Biochemist: Which surface does this 67-residue minibinder cover on its target, a metallo-beta-lactamase domain-containing protein from Deferribacter?

Target: MAKLTVLGSGSVVQYEGRGSASYLLEIDDKKIVLDCGFYLLERLEQKGVMADEIDYIFVSHKHPDHFMGLIHFLFARKNKRVYSDKPVTIFGFKGLKEYIESFKNILGKWIEPDIEIHIIEDEERDFGIFSYKLFKTKHTDESVGIVLNFNDKKLVYTSDTEYFEELIEIVNNADLLIAECGKLKGEDFEGHMFYDEVLEIAVNSNISTLLFSHFYPETDKFYIDAKDYNFKIFKARDLMTLNI

Starting binder: MRELTPEEVERYIDYIEMMDPEDLAREGHGVLDVAPKGLGQQLVLVVLQNPDDPSDYRVYLLEEYPR

Modelled complex:
Amino acid sequence: MAKLTVLGSGSVVQYEGRGSASYLLEIDDKKIVLDCGFYLLERLEQKGVMADEIDYIFVSHKHPDHFMGLIHFLFARKNKRVYSDKPVTIFGFKGLKEYIESFKNILGKWIEPDIEIHIIEDEERDFGIFSYKLFKTKHTDESVGIVLNFNDKKLVYTSDTEYFEELIEIVNNADLLIAECGKLKGEDFEGHMFYDEVLEIAVNSNISTLLFSHFYPETDKFYIDAKDYNFKIFKARDLMTLNI
Amino acid sequence: MRELTPEEVERYIDYIEMMDPEDLAREGHGVLDVAPKGLGQQLVLVVLQNPDDPSDYRVYLLEEYPR
């Protein structure tokens, strides 16, 4: 059994109460966080999930609206009265370990909880209950999206990216595509897609469900006539939960 | 906010079936921002009428997106 909860459907800017990028994927008894937006712990609490229940954390790139919730998580996990010392695996872009270490140069022991932390930068890995493969996105030098495979299902999370044709093959046959929709049609905003580009990927990729997310002001305010699409279409809302 | 008729609700069933029944039972309601076939993109609220029966719900239209 697998389900996805949107922890944050927005961007770095204030917009209609949307938290910044974060998703909780539950596969059987394991909990995987996809990106660490600013409100990670608050949204987890609103869903009744404590920080020490998280098994895996994926971080797509260095931007604070995908990362800084991890710093909060690390500081919170120092509290042994509230949280157990259960291990956590953090994985993602090349350079992730060095990036976390750079924050320790400023924050020191505050973000060094006495728990076992595994940091993995492998492009692909099989954890048993799920496997993943990272793909380079067109956003920052280090930015990656992720293909997850579990229970005969395929989930693709684009993270942040502008459109590129190889996305169609990467996304092919996904049961769920989580795609950023971070710019307006015709807007000169590098490293993001507008909704027609996301639809082009979905239409050509034989997917089952499309979830638009990562909205900036007005980027969620588009109309879709869904009568000709062979897949379900959602716009993400914080705390929305979908079975996969 | 307008309550959807049973005929209108039928167009949402595939989307509602993707909602987590445990989550819906715990919260009593859920929000969907969806584009069902034959309708445009719409924001709807699904409200349980009986916490012990996840099939006993009403659906309310919150917002229609302009064309």

Structural biologist: It pairs with a strand near the target's C-terminus and covers neighbouring loops, where basic and hydrophobic side chains mingle. All structures and outcomes here are computed predictions, not binding measurements. Each variant is compared with the template, the best design so far.

Biochemist: If P36->I/K37->P were the only difference from the start, would binding remain the same?

Structural biologist: No, it is predicted to increase, so this becomes the template. Binder I36 only grazes the target, as proline did, while P37 keeps the lysine's contact with target K227 and adds A226. Moving proline from strand to loop may suit the backbone, but neither mutation is tested alone.

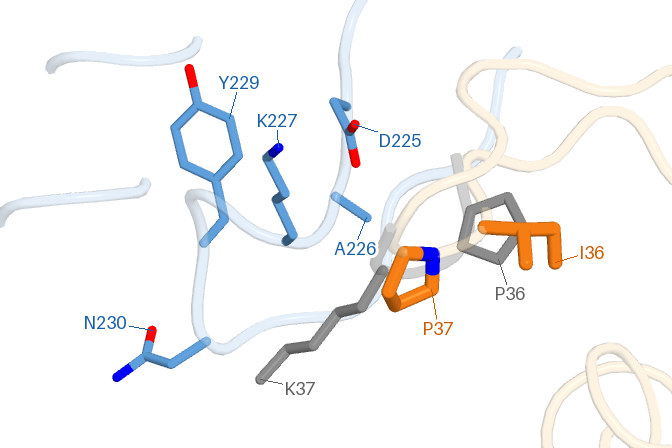
P36->I/K37->P near target D225, A226 and K227, with old side chains gray, new ones orange and target residues blue. Each close-up shows one of several predicted models, with close polar atoms joined by dashes; a bond that most other predictions lack is treated as absent in the text.

Biochemist: Does A35->I leave affinity intact?

Structural biologist: No, predicted affinity drops. Isoleucine keeps the backbone hydrogen bond to target I233 and reaches F222, I224 and K235, but binder G38 loses its hydrogen bond to target D225. The bulk may displace the adjoining binder loop.

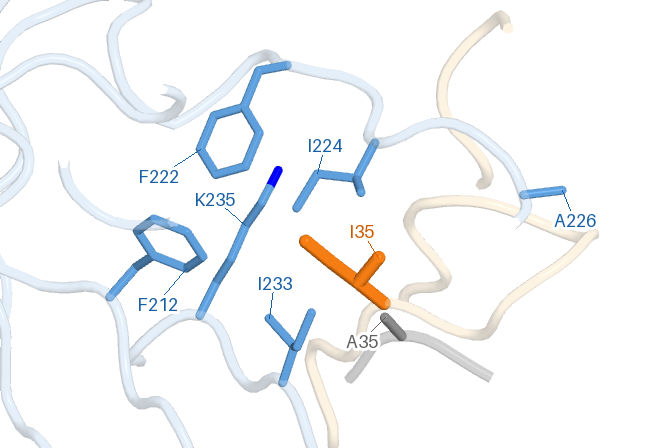
A35->I among target F222, I224, I233 and K235.

Biochemist: Is D33->E tolerated without loss of affinity?

Structural biologist: No, modelled affinity falls. Both acids pair with the backbone of target K235 and form a salt bridge with R237, so local contacts don't explain it. Elsewhere, binder D23 loses its bridge to target K3.

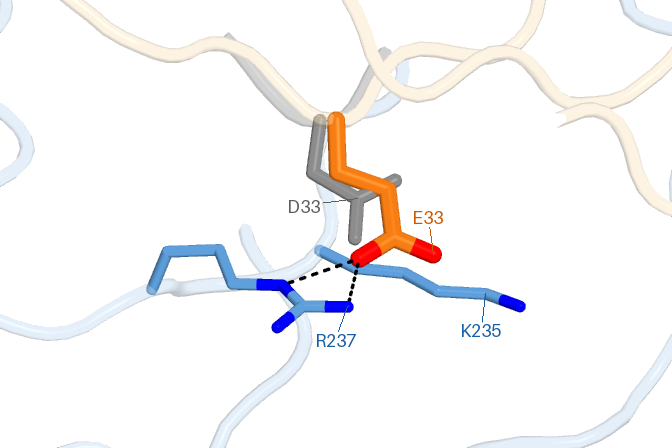
D33->E beside target K235 and R237.

Biochemist: Claim: Q41->D/P66->E binds better than the template. Agree or disagree?

Structural biologist: Disagree; it is predicted to bind worse. Binder position 41 trades packing against target K235 for a salt bridge, and position 66 loses a glancing contact with target Y223. The bridge may not repay the cost of stripping water from aspartate.

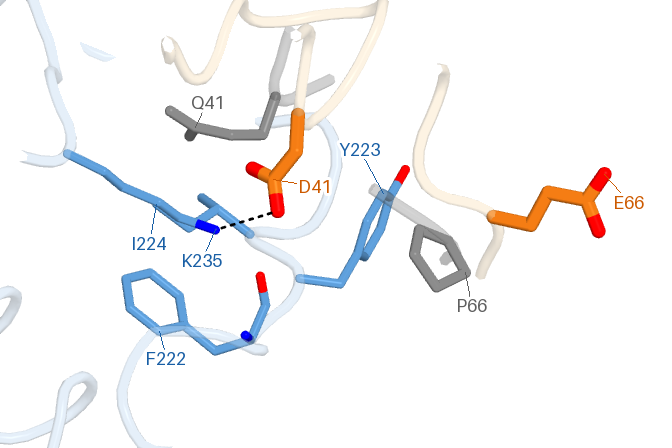
Q41->D/P66->E with target Y223 and K235.

Biochemist: Is D20->E/I36->Y/G40->P worse at binding than the template?

Structural biologist: Yes, far worse in the prediction, with no reliable placement. In the template, binder D20 bridges to target K3, while I36 and G40 skim the loop around target D225. Proline could disrupt the binder's second strand, though any of the three may be responsible.

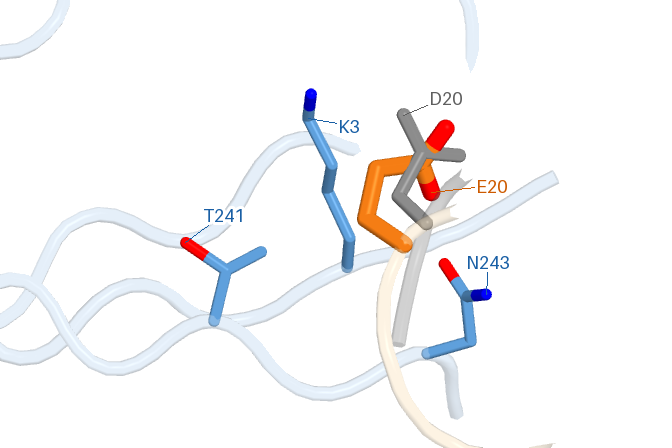
D20->E with target K3, T241 and N243.

Biochemist: Would ordering Q41->F give me a better binder than I have now?

Structural biologist: Yes, a better one is expected, and it becomes the template. Glutamine rested against target K235; phenylalanine also contacts F212, F222, I224, I233 and F234. The ring probably helps by shielding this hydrophobic patch from water.

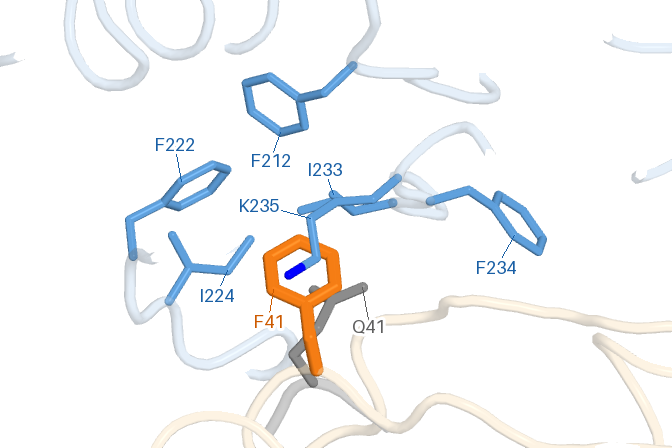
Q41->F among target F212, F222, I224, I233, F234 and K235.

Biochemist: With only R26->W/D33->F changed, would binding remain the same?

Structural biologist: No, predicted binding decreases sharply, and the binder's position becomes uncertain. Binder R26 sat near the like charge of target K47, while D33 bridged to target R237. Losing that bridge may outweigh any relief from repulsion, or the rings may not fit.

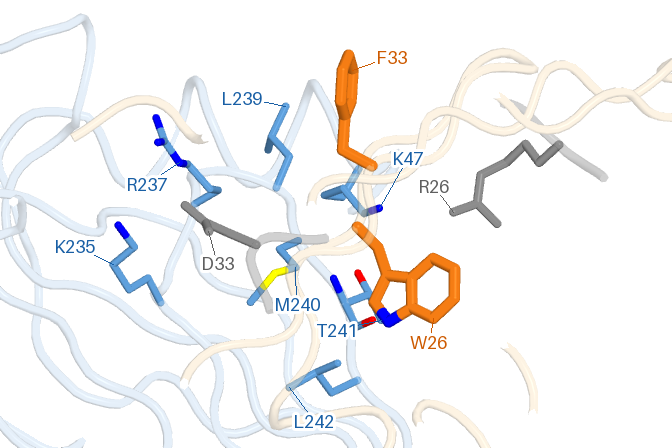
R26->W/D33->F laid onto the template's pose, near target K47, K235 and R237.

Biochemist: Does M18->R/L43->R leave affinity intact?

Structural biologist: No, computed affinity drops. Binder R18 gains a hydrogen bond to target T209 but loses methionine's contact with K232. Binder L43 lay against target R237; R43 puts positive charge near both that arginine and binder R18, suggesting repulsion.

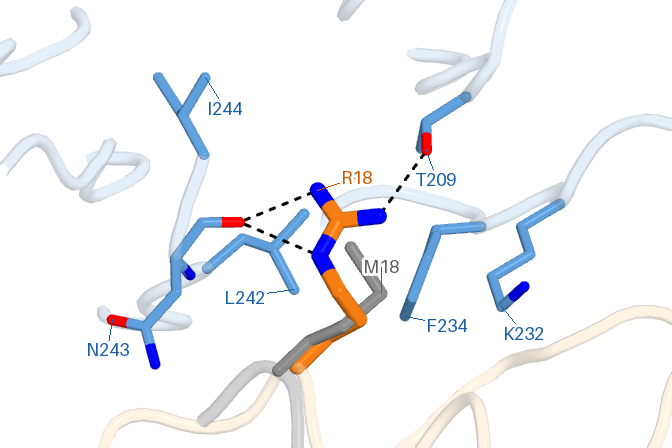
M18->R near target T209, K232, F234 and N243.

Biochemist: Is L39->F tolerated without loss of affinity?

Structural biologist: Yes, predicted affinity is about unchanged, and the template stays. Leucine makes no consistent contact, and phenylalanine merely brushes the target's Y223 to A226 stretch, probably burying little.

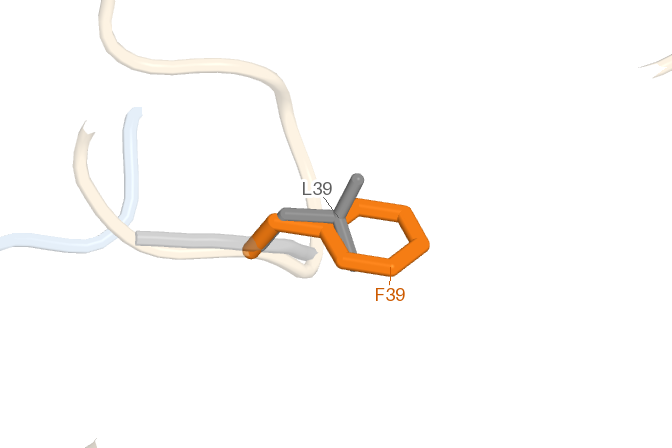
L39->F, with no target residue close enough to draw.

Biochemist: Claim: A35->D binds better than the template. Agree or disagree?

Structural biologist: Disagree; modelled binding is far worse. The backbone bond to target I233 survives, but alanine's contact with I224 goes, as does the bond from binder G38 to target D225. A charge seems ill suited to these hydrophobic neighbours.

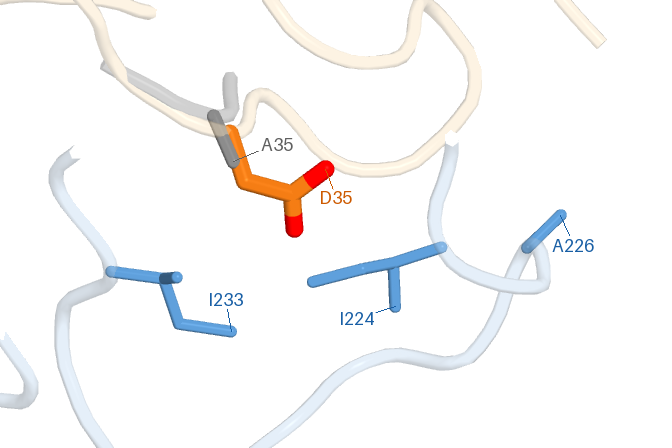
A35->D beside target I224, A226 and I233.

Biochemist: Is M18->I/A35->N/F41->E worse at binding?

Structural biologist: Yes, much worse by prediction, with no dependable complex. Binder M18 lay against target K232 and F234, while A35 and F41 covered target I224 and I233. Polar replacements on that patch are plausible culprits, though not isolated here.

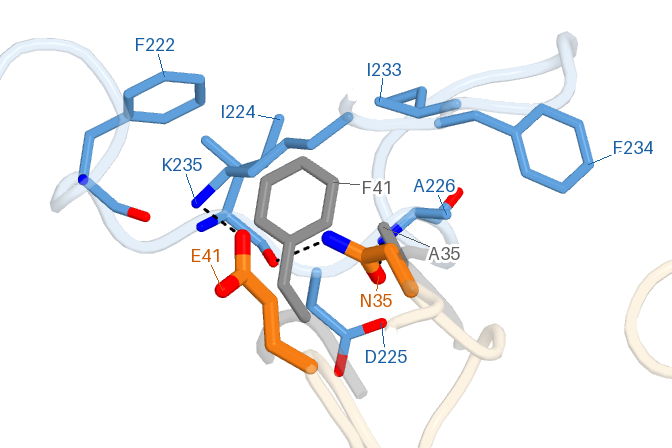
A35->N/F41->E with target F222, I224, I233 and F234.

Biochemist: Would ordering G40->W/Y65->M give me a better binder?

Structural biologist: No, a far worse one is expected. Tryptophan leans on target Y223, which glycine only grazed, but methionine gives up tyrosine's contact with target K221. Binder E27 also loses its bridge to target K47, hinting at a wider shift.

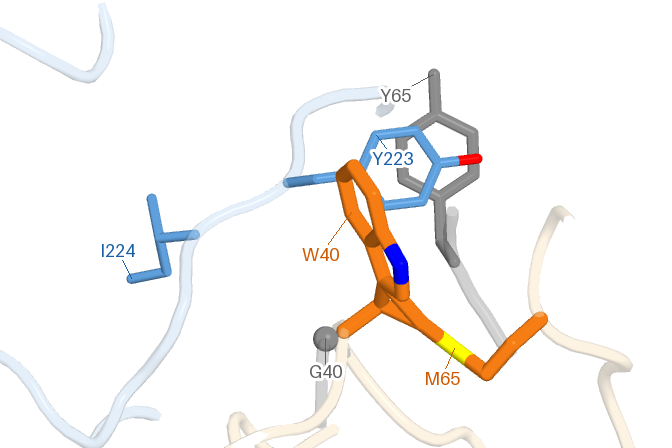
G40->W/Y65->M near target Y223 and I224, with the old binder laid onto the new pose.

Biochemist: If F41->S were the only difference, would binding remain the same?

Structural biologist: No, predicted binding falls steeply. Serine touches target Y223 and hydrogen-bonds to the I224 backbone, but gives up the ring's hydrophobic contacts. This single mutation suggests that a hydrogen bond cannot replace burial here.

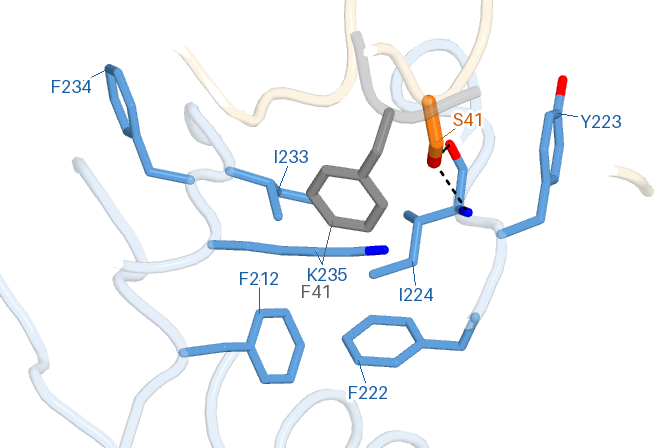
F41->S among target F212, F222, Y223, I224 and I233.

Biochemist: Does D14->E/V31->I/Q49->A leave affinity intact?

Structural biologist: Predicted affinity actually increases, making this the template. Binder E14 forms a salt bridge with target K232, which aspartate scarcely reached. Binder I31 keeps valine's contact with target M240 and adds R237, while position 49 makes no lasting contact either way. Longer reach may help, but the credit can't be divided.

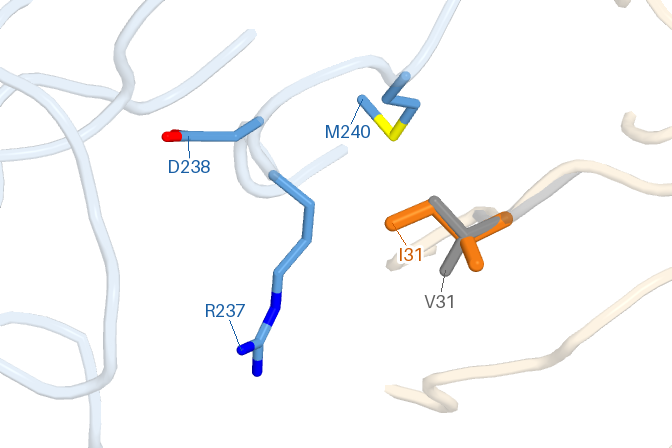
V31->I beside target R237, D238 and M240.

Biochemist: Is D33->T/E63->K tolerated without loss of affinity?

Structural biologist: No, the computed loss is large. Threonine preserves backbone pairing with target K235, but both binder acids had bridged to target R237, and both bridges vanish. A new hydrogen bond from binder Y65 to that arginine apparently cannot compensate.

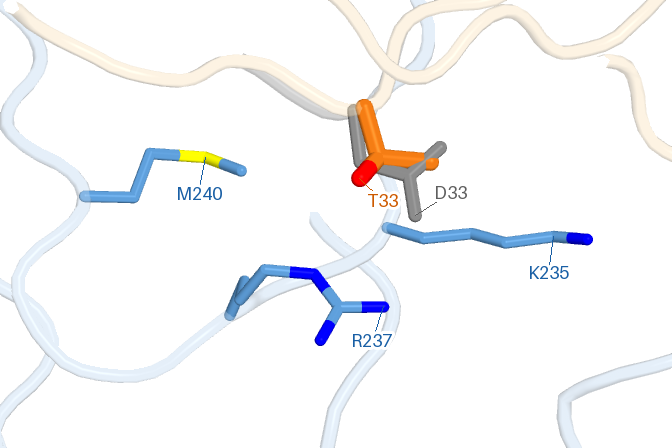
D33->T near target K235, R237 and M240.

Biochemist: Claim: L32->D/L43->Q/E63->N binds better than the template. Agree or disagree?

Structural biologist: Disagree; predicted binding is far worse, with no trustworthy arrangement. Binder L32 covered target M240, while L43 and E63 met target R237 through packing and charge. Removing both kinds of support probably undermines this region.

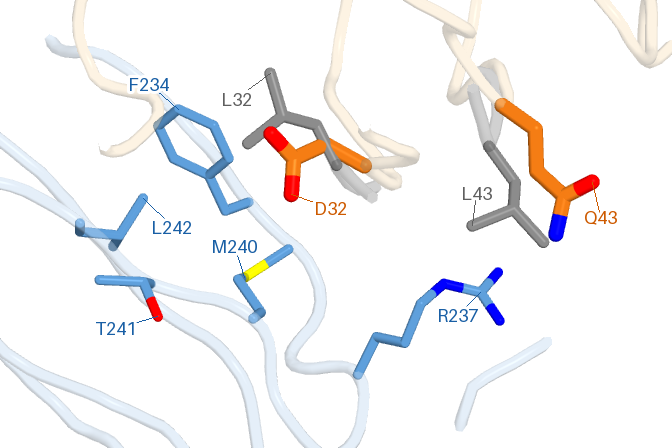
L32->D/L43->Q with target F234, R237 and M240.

Biochemist: Which design is best overall?

Structural biologist: The one carrying D14->E/V31->I/P36->I/K37->P/Q41->F/Q49->A. It is predicted to bind far better than the start, with a confidently modelled interface.

Final binder: MRELTPEEVERYIEYIEMMDPEDLAREGHGILDVAIPGLGFQLVLVVLANPDDPSDYRVYLLEEYPR

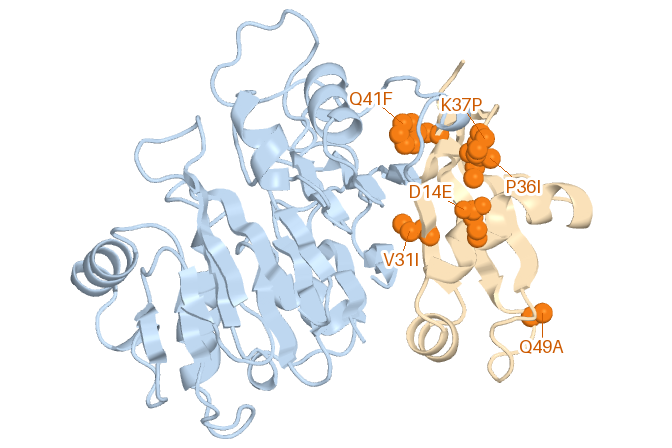
The final complex, with the target pale blue, the binder pale orange and side chains that differ from the start as orange spheres.

Biochemist: What does this target want from a binder?

Structural biologist: The predictions favor a strand whose positions 33 and 35 pair with the backbone of target K235 and I233. They favor a small alanine at binder position 35, and phenylalanine at 41 covering the patch around target F212, F222 and I224.

Around target R237 and M240, the preferred design combines acids, binder D33 and E63, with hydrophobic I31, L32 and L43. Further acids meet target K3, K47 and K232, and binder M18, P37 and Y65 add packing, though their individual worth is uncertain.

The predictions argue against bulk or charge at binder position 35, polar residues at 41, replacing D33 even with glutamate, and positive charge near target R237.